Scientist: The target is a DUF2188 domain-containing protein from Oerskovia: MDVIETFPEDNIWKNRRQRDAMAFAVFDTRAEAVVAGREVAIREGAEHVVRDLDGTIRERTSYGDDPHVRE
The starting antibody Fv, numbered sequentially along each chain, is: VH: QVQLVESGGGVVQPGRSLRLSCAASGFNLSHSFIHWVRQAPGKGLEWVAVMSAYGGNTDYVDSVKGRFTISRDNSKNTLYLQMNRLRAEDTAVYYCARFRVILLGDPSSSPSYSDLVWGQGTTVTVSS VL: DIQMTQSPSSLSASVGDRVTITCRASQGIDNDLGWYQQKPGKAPKRLIYAADNLQSGVPSRFSGSGSGTEFTLTISSVQPEDFVTYYCLQAYEYPFTFGGGTKVEIK

Predicted complex (target, then binder):
């Protein structure tokens, strides 16, 4: 399963695919980055992970045919 | 030159509708989050609403949910704020604004980063 | 919703004074705090983003500090053009929320 990460780095908010070394988008605000990252994760059927400034995972949501959870 | 221009303000009675426009030039509106911010006379700034870039997702301050709707016409590079069931407390100057967005790793996409862009505002007065 | 409490609501200063304006968030917002200046009849202008990053073209007498819930805008030596209104904005999550504003007045 692909993972889209939304995280702060260098005083800016970034979206990155877990398998990639480089971010694909940068935003001034966390709220924008989170929404944009979620949109990508939904479109790609990926997991979306949001990290806070201290590296803590704040949000983790799967948007695909995830066999791990529920009904 | 990067620019946002609001229009469509006016004087209307409570319960009526009005549609504001936010026309963008110098950048692709569909590649940016566009926000509406308002300021009542003699009061502070209040964030009102946003439309996200490519996905077209929207969010609103609670006081306008169900009454205000953002839409976008990419062919005119223009965002709209449809304001229904207007109330006296909606009286304000309305600004549209863009925060910085940089798309990385797509050589066909021009990296577009610039400072925050505000329009000059359009005035809405809701008066009986 | 995240409430932003900005203080003071107004202050008086003389040219050359050091001015300090504070915003407190009702919950942690990391460093996602901007400072804005608004002159009468004009759209706001961003001075500071990410709590302490000076916007391009903004004079170096402006600085920001803080993280989490407590944030400060400092004007090291107030100039005649600085006697206007200032707002903080959290953009950590929607809805975005501004502080109540601080009007800086000439003494």
């Amino acid at each position: 399963m692909d993972v889209i990460e939304t995280f702060p780095e260098d005083n800016i908010w970034k979206n990155r695919r877990q398998r990639d070394a480089m971010a694909f988008a940068v935003f001034d605000t966390r709220a924008e980055a989170v929404v944009a990252g979620r949109e990508v994760a939904i479109r790609e059927g990926a997991e979306h992970v949001v990290r806070d400034l201290d590296g803590t995972i704040r949000e983790r949501t799967s948007y695909g045919d995830d066999p791990h959870v529920r009904e | 030159q990067v620019q946002l221009v609001e229009s469509g303000g006016g004087v209307v009675q409570p319960g009526r509708s009005l549609r504001l426009s936010c026309a963008a030039s110098g950048f692709n509106l569909s590649h940016s989050f566009i926000h509406w911010v308002r300021q009542a006379p003699g009061k502070g700034l209040e964030w009102v609403a946003v439309m996200s870039a490519y996905g077209g997702n929207t969010d609103y301050v609670d006081s306008v949910k169900g009454r205000f709707t953002i839409s976008r016409d990419n062919s005119k590079n223009t965002l709209y704020l449809q304001m229904n069931r207007l109330r006296a407390e909606d009286t304000a100057v309305y600004y549209c604004a863009r925060f910085r967005v940089i798309l990385l790793g797509d050589p066909s996409s021009s990296p577009s980063y610039s400072d925050l862009v505000w329009g000059q505002g359009t005035t809405v007065t809701v008066s009986s | 919703d995240i409430q932003m409490t900005q203080s003071p609501s107004s202050l008086s200063a003389s040219v050359g004074d050091r001015v300090t304006i504070t915003c407190r968030a009702s919950q942690g917002i990391d460093n996602d705090l901007g400072w804005y200046q608004q002159k009468p009849g004009k759209a706001p202008k961003r001075l500071i983003y990410a709590a302490d990053n000076l916007q391009s073209g903004v004079p170096s007498r402006f600085s920001g500090s803080g993280s989490g819930t407590e944030f400060t805008l400092t004007i090291s030596s107030v100039q005649p053009e600085d006697f206007v209104t200032y707002y903080c904005l959290q953009a950590y999550e929607y809805p975005f929320t501004f502080g109540g504003g601080t009007k800086v007045e000439i003494k």

Colleague: The structures and the changes in binding are all computed, not measured.

Scientist: What happens with aspartate in place of L:Tyr92, in CDR-L3?

Colleague: It is expected to reduce affinity greatly. Aspartate forms salt bridges with the target's Arg30 and Arg58, but gives up the ring's packing against Arg30 and hydrogen bonds to Ala31 and Asp52. L:Asp30 and L:Asp32 also lose contacts, and the new charge pairs apparently cannot compensate here.

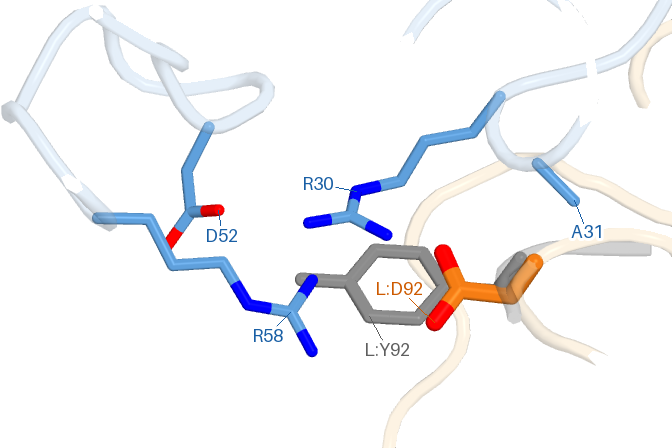
Aspartate in place of L:Tyr92 near Arg30, Ala31, Asp52 and Arg58, with the old side chain gray, the new orange and target residues blue. In every panel, a dashed line is a polar contact in that particular model; the text goes by what most predictions agree on, which may be fewer bonds.

Scientist: And serine in place of L:Ala50, in CDR-L2?

Colleague: Predicted affinity holds steady. Serine still rests against the target's Asn11 and adds a hydrogen bond to its backbone, perhaps worth no more than the water it displaces. The start remains the running best.

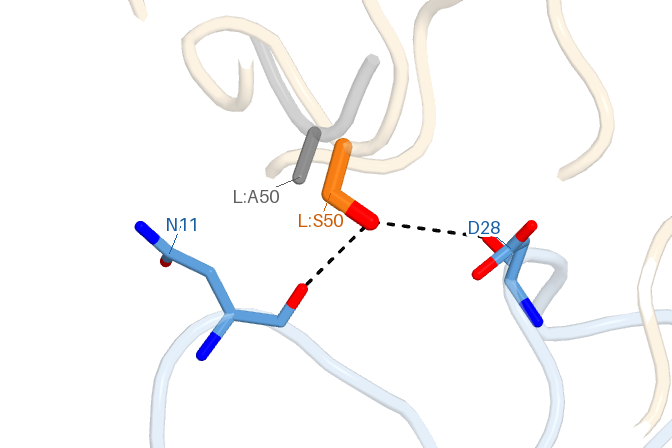
Serine in place of L:Ala50, with target Asn11 and Asp28.

Scientist: What about glutamine in place of L:Asn53, with serine in place of L:Ala91?

Colleague: The pair is expected to enhance affinity and becomes the running best. The longer amide adds a hydrogen bond to Asn11, while serine keeps alanine's contact with Thr29 and backbone bond to Ala31. This step cannot separate their contributions.

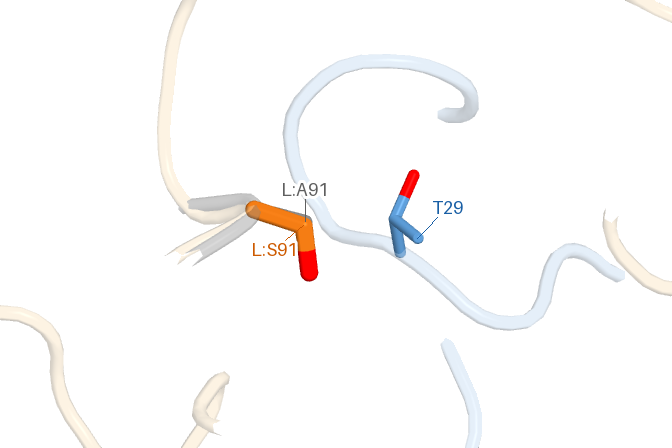
Serine in place of L:Ala91, beside target Thr29.

Scientist: Then arginine in place of L:Gln53, and leucine in place of L:Phe96?

Colleague: Together they are expected to reduce affinity, so both are dropped. Arginine touches Asn11 without the hydrogen bond. Phenylalanine covers Thr29 and Ala31, whereas the smaller leucine only grazes Ala31. Either loss could matter.

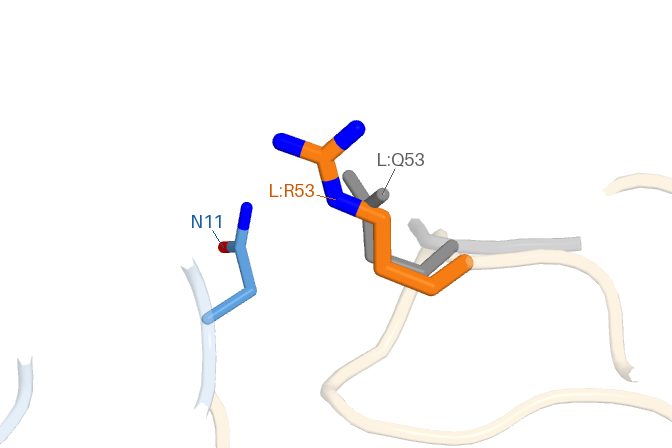
Arginine in place of L:Gln53, beside target Asn11.

Scientist: How does phenylalanine fare in place of L:Tyr94?

Colleague: This edit is expected to enhance affinity and joins the running best. Both rings lie against Ala31 and Val35 on the target's helix, and L:Asp32 gains contact with Arg30. That nonpolar patch plausibly prefers a ring with no hydroxyl to bury.

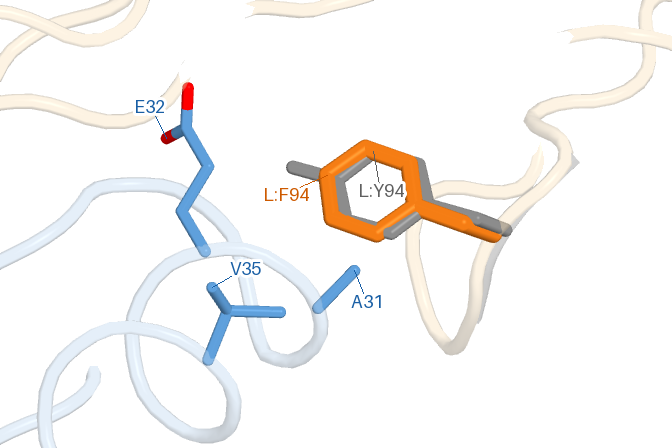
Phenylalanine in place of L:Tyr94, with target Ala31, Glu32 and Val35.

Scientist: In CDR-H2, what does leucine do in place of H:Gly55?

Colleague: Affinity is expected to stay about the same, so glycine remains. Where glycine hardly reaches Glu39, leucine meets Glu39 and Ile42 and adds a backbone hydrogen bond. H:Tyr54 gains contacts too, but H:Asn57 loses its packing against Glu39. The larger footprint brings no evident benefit.

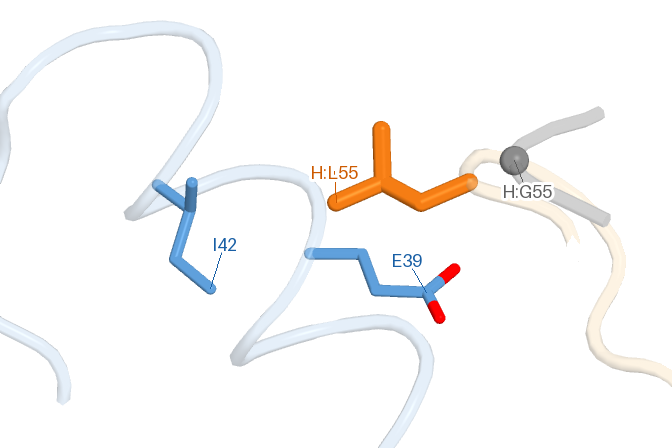
Leucine in place of H:Gly55, with target Glu39 and Ile42.

Scientist: Suppose serine goes in place of L:Asn31, proline in place of L:Tyr49, and asparagine in place of L:Tyr92?

Colleague: The combination is expected to reduce affinity and is set aside. Serine largely lets go of Leu53, and the framework proline loses a faint contact with Asn11. Asparagine keeps only a backbone bond to Arg30, shedding the ring's packing and the bonds to Ala31 and Arg58. No single edit can be blamed.

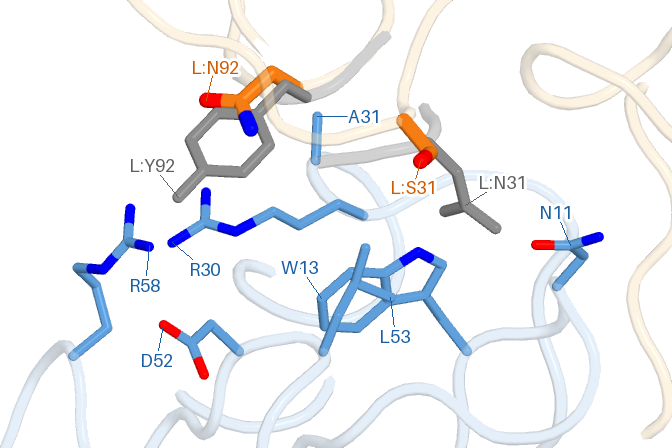
Asparagine in place of L:Tyr92 and serine in place of L:Asn31, near target Arg30, Ala31, Leu53 and Arg58.

Scientist: What of alanine in place of H:Ser52, leucine in place of H:Ile102, and glutamate in place of L:Asp32?

Colleague: These are expected to enhance affinity, and all three enter the running best. Glutamate keeps aspartate's hydrogen bonds to Trp13 and the Arg30 backbone, and its longer chain also leans against Trp13. Leucine trades a backbone bond with Val26 for packing, while alanine gives up a bond to Glu39. Closer packing may outweigh the lost bonds, but the credit is shared.

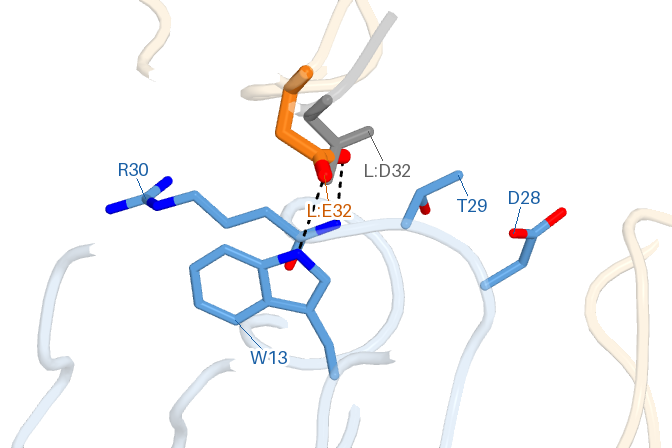
Glutamate in place of L:Asp32, with target Trp13, Asp28, Thr29 and Arg30.

Scientist: And serine in place of H:Asn57, glycine in place of L:Asp30, and glutamate in place of L:Tyr92?

Colleague: No real change in affinity is predicted, so none is kept. Serine still bonds to Glu39. Glycine removes a negative charge near the target's Asp52 but loses most contact with Leu53. Glutamate lies along Arg30 and pairs with both Arg30 and Arg58. Gains and losses may cancel.

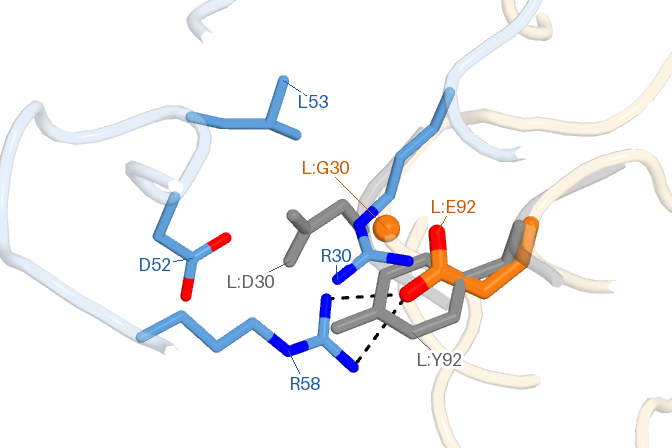
Glutamate in place of L:Tyr92 and glycine in place of L:Asp30, with target Arg30, Asp52, Leu53 and Arg58.

Scientist: What if asparagine returns in place of L:Gln53?

Colleague: Expected affinity is essentially unchanged, and glutamine stays. The shorter amide packs less but now also bonds to Asn11. That hints that L:Ser91 matters more in their shared step, though the surroundings have since changed.

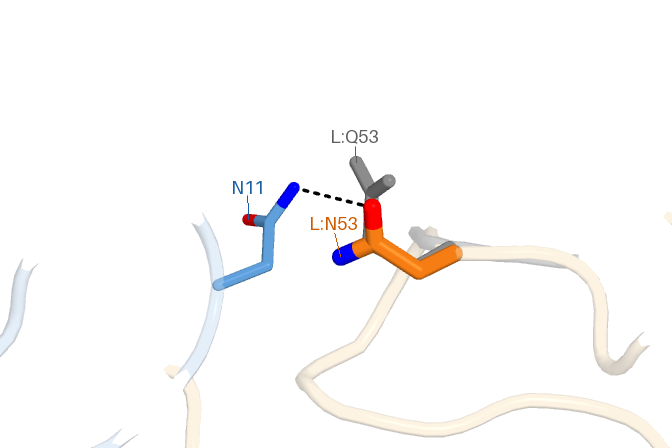
Asparagine in place of L:Gln53, beside target Asn11.

Scientist: And that same edit with serine in place of H:Asn57 and phenylalanine in place of L:Tyr92?

Colleague: Predicted affinity stays level, as does the running best. The bonds to Asn11 and Glu39 survive. Phenylalanine cannot hydrogen-bond to Arg58 but lies against both arginines, suggesting that the hydroxyl is dispensable.

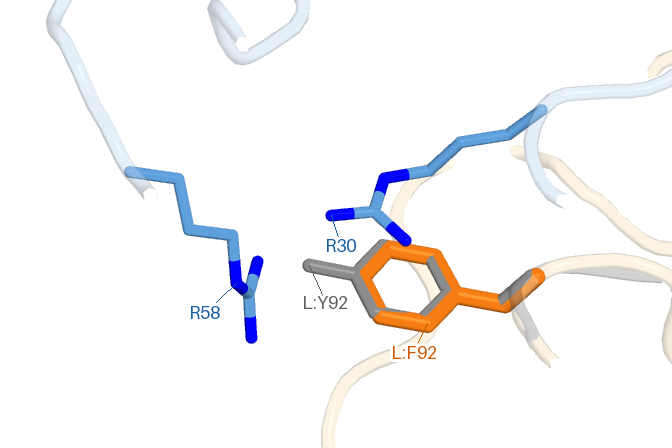
Phenylalanine in place of L:Tyr92, with target Arg30 and Arg58.

Scientist: In CDR-H3, how about tryptophan in place of H:Phe99?

Colleague: It is expected to leave affinity much as it is. The larger ring covers the same Asp28 and Thr29 without finding a new partner, and phenylalanine stays.

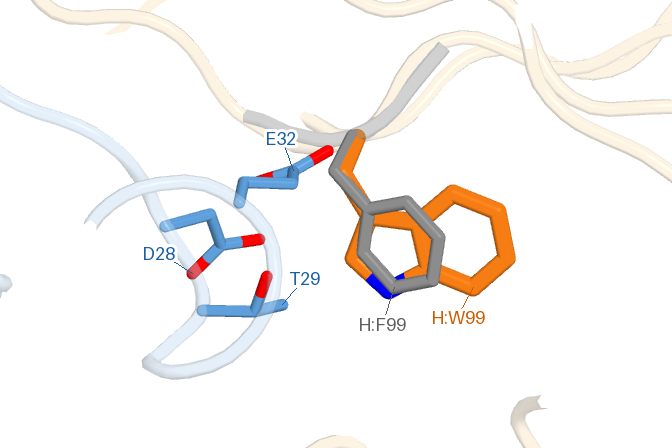
Tryptophan in place of H:Phe99, with target Asp28, Thr29 and Glu32.

Scientist: What does leucine do in place of L:Phe94?

Colleague: The expected effect on affinity is negligible, and it is not adopted. The ring spans the target's Ala31, Glu32 and Val35. Leucine holds only Ala31, which seems to suffice.

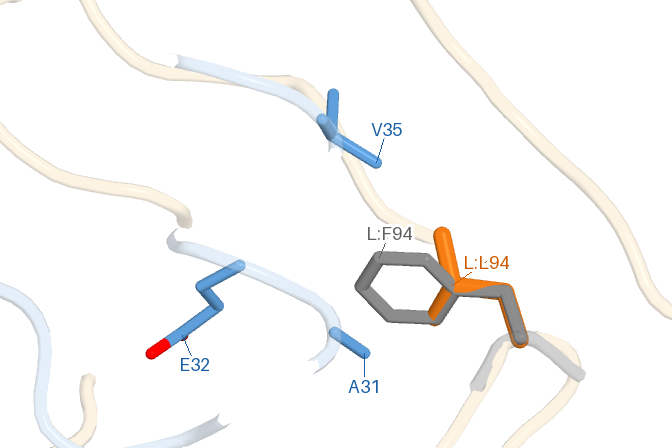
Leucine in place of L:Phe94, with target Ala31, Glu32 and Val35.

Scientist: And valine in place of L:Phe94?

Colleague: Valine is expected to reduce affinity and is discarded. It scarcely reaches even Ala31, and L:Tyr92 loses its bond to Arg58. Being nonpolar is apparently not enough without the length to meet the helix.

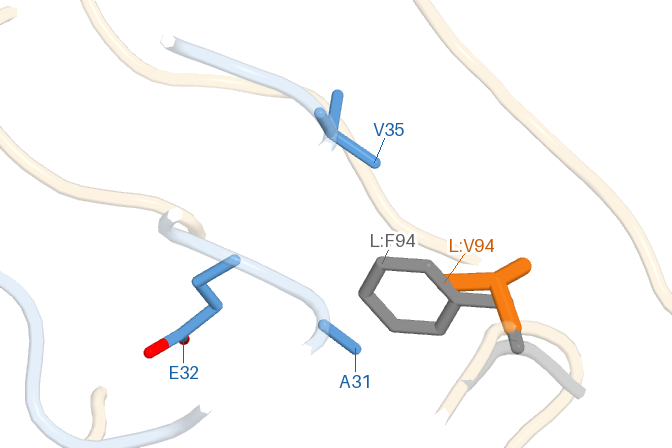
Valine in place of L:Phe94, with target Ala31, Glu32 and Val35.

Scientist: What about serine in place of H:Asn57, glycine in place of L:Asp30, and aspartate in place of L:Tyr92?

Colleague: Affinity is predicted to be about equal, so the running best stands. Serine keeps a bond to Glu39, glycine retreats from Leu53, and aspartate bridges both arginines. Unlike in the first step, aspartate is tolerated. Removing L:Asp30 may ease the crowding of negative charge near Asp52, though other positions differ too.

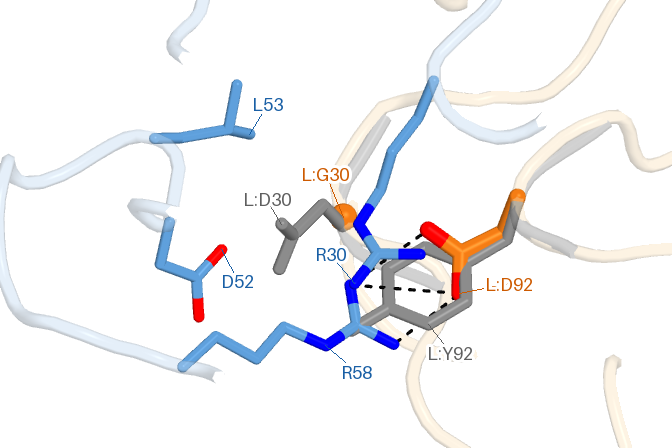
Aspartate in place of L:Tyr92 and glycine in place of L:Asp30, with target Arg30, Asp52, Leu53 and Arg58.

Scientist: And asparagine in place of H:His35, with serine in place of H:Phe99?

Colleague: A large reduction in affinity is expected, and neither is kept. Histidine's hydrogen bond to the target's Glu32 disappears. Serine supplies another, but the ring's cover over Asp28 and Thr29 is gone, and L:Phe96 loses Thr29 too. Shrinking both residues probably leaves a hollow.

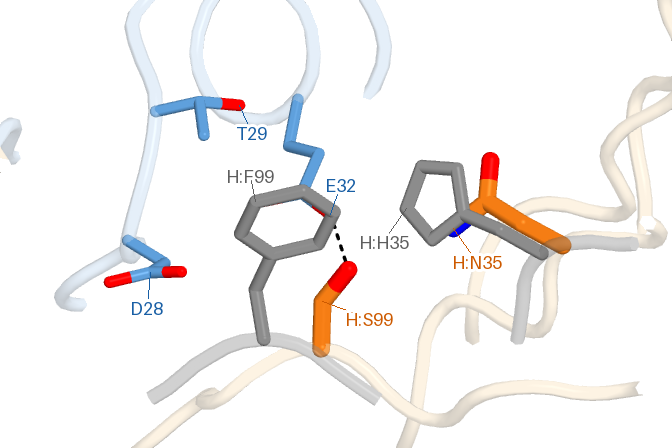
Serine in place of H:Phe99 and asparagine in place of H:His35, with target Asp28, Thr29 and Glu32.

Scientist: In CDR-L1, what about tryptophan in place of L:Asn31 and valine in place of L:Glu32?

Colleague: They are expected to reduce affinity and are left out. Tryptophan extends from Leu53 to Pro8, Asn11, Ile12 and Trp13, but valine loses Thr29 and glutamate's hydrogen bonds to Trp13 and Arg30. Added bulk seemingly cannot replace those polar links, although tryptophan could itself be a burden.

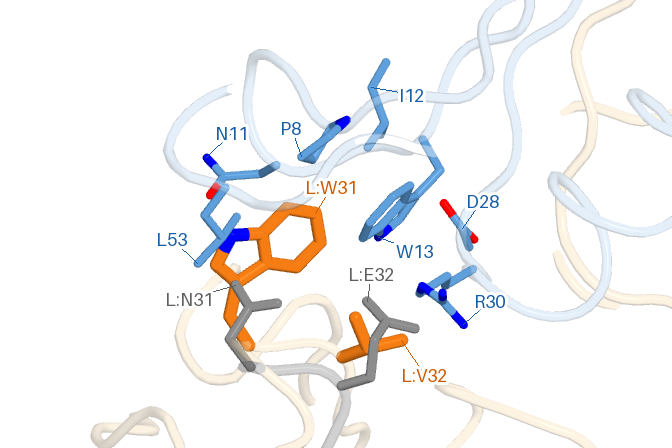
Valine in place of L:Glu32 and tryptophan in place of L:Asn31, near target Pro8, Asn11, Ile12, Trp13, Arg30 and Leu53.

Scientist: And arginine in place of L:Phe94?

Colleague: It is expected to reduce affinity sharply and is rejected. No reliable bound arrangement emerges, so there are no new contacts to interpret. A charged group plausibly suits the Ala31 and Val35 patch poorly.

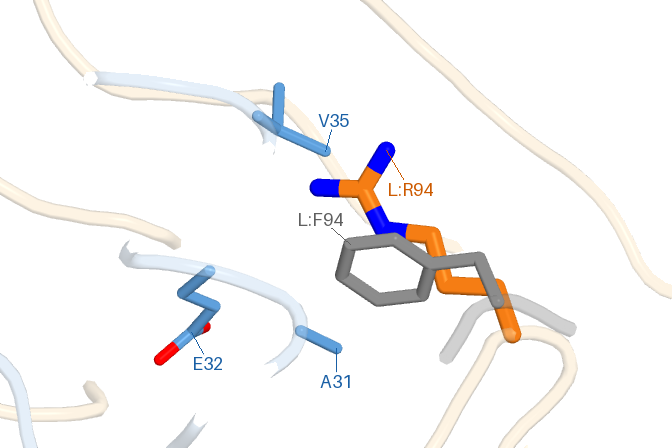
Arginine in place of L:Phe94, with target Ala31, Glu32 and Val35.

Scientist: Which design comes out best overall?

Colleague: The one carrying H:Ala52, H:Leu102, L:Glu32, L:Gln53, L:Ser91 and L:Phe94. Its modelled interface is confident, and its affinity is expected to be greatly enhanced over the start: VH: QVQLVESGGGVVQPGRSLRLSCAASGFNLSHSFIHWVRQAPGKGLEWVAVMAAYGGNTDYVDSVKGRFTISRDNSKNTLYLQMNRLRAEDTAVYYCARFRVLLLGDPSSSPSYSDLVWGQGTTVTVSS VL: DIQMTQSPSSLSASVGDRVTITCRASQGIDNELGWYQQKPGKAPKRLIYAADQLQSGVPSRFSGSGSGTEFTLTISSVQPEDFVTYYCLQSYEFPFTFGGGTKVEIK

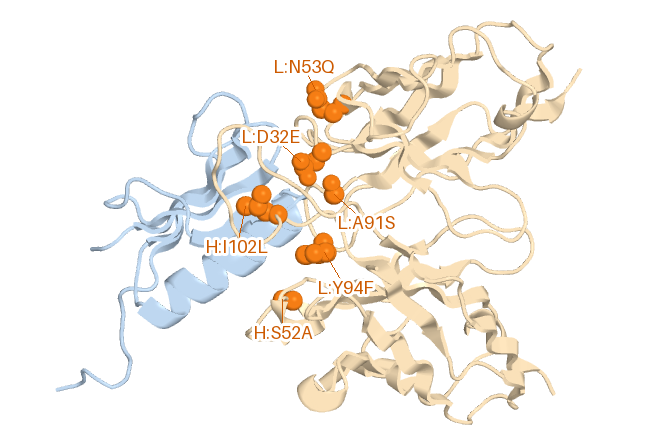
The final complex, with the target pale blue, the binder pale orange and side chains that differ from the start as orange spheres.

Scientist: So what does this target want from a binder?

Colleague: The predictions favor aromatic cover from Asp28 through the following helix: rings at H:99 and L:96 over Thr29, and a sizeable nonpolar residue, phenylalanine or leucine, at L:94 against Ala31. H:Phe33 on the helix and the salt bridges from H:Arg100 and L:Arg46 to Asp28 persist, though no edit tests them.

They also favor keeping hydrogen-bond partners: glutamate at L:32 for Trp13 and the Arg30 backbone, histidine at H:35 for the target's Glu32, and an amide at L:53 for Asn11. At L:92, a ring suits Arg30 and Arg58, while an acid is tolerated only in designs that also lack L:Asp30, among other changes.

They disfavor valine or arginine at L:94, shrinking H:35 and H:99 together, and trading the polar links of L:32 for nonpolar bulk.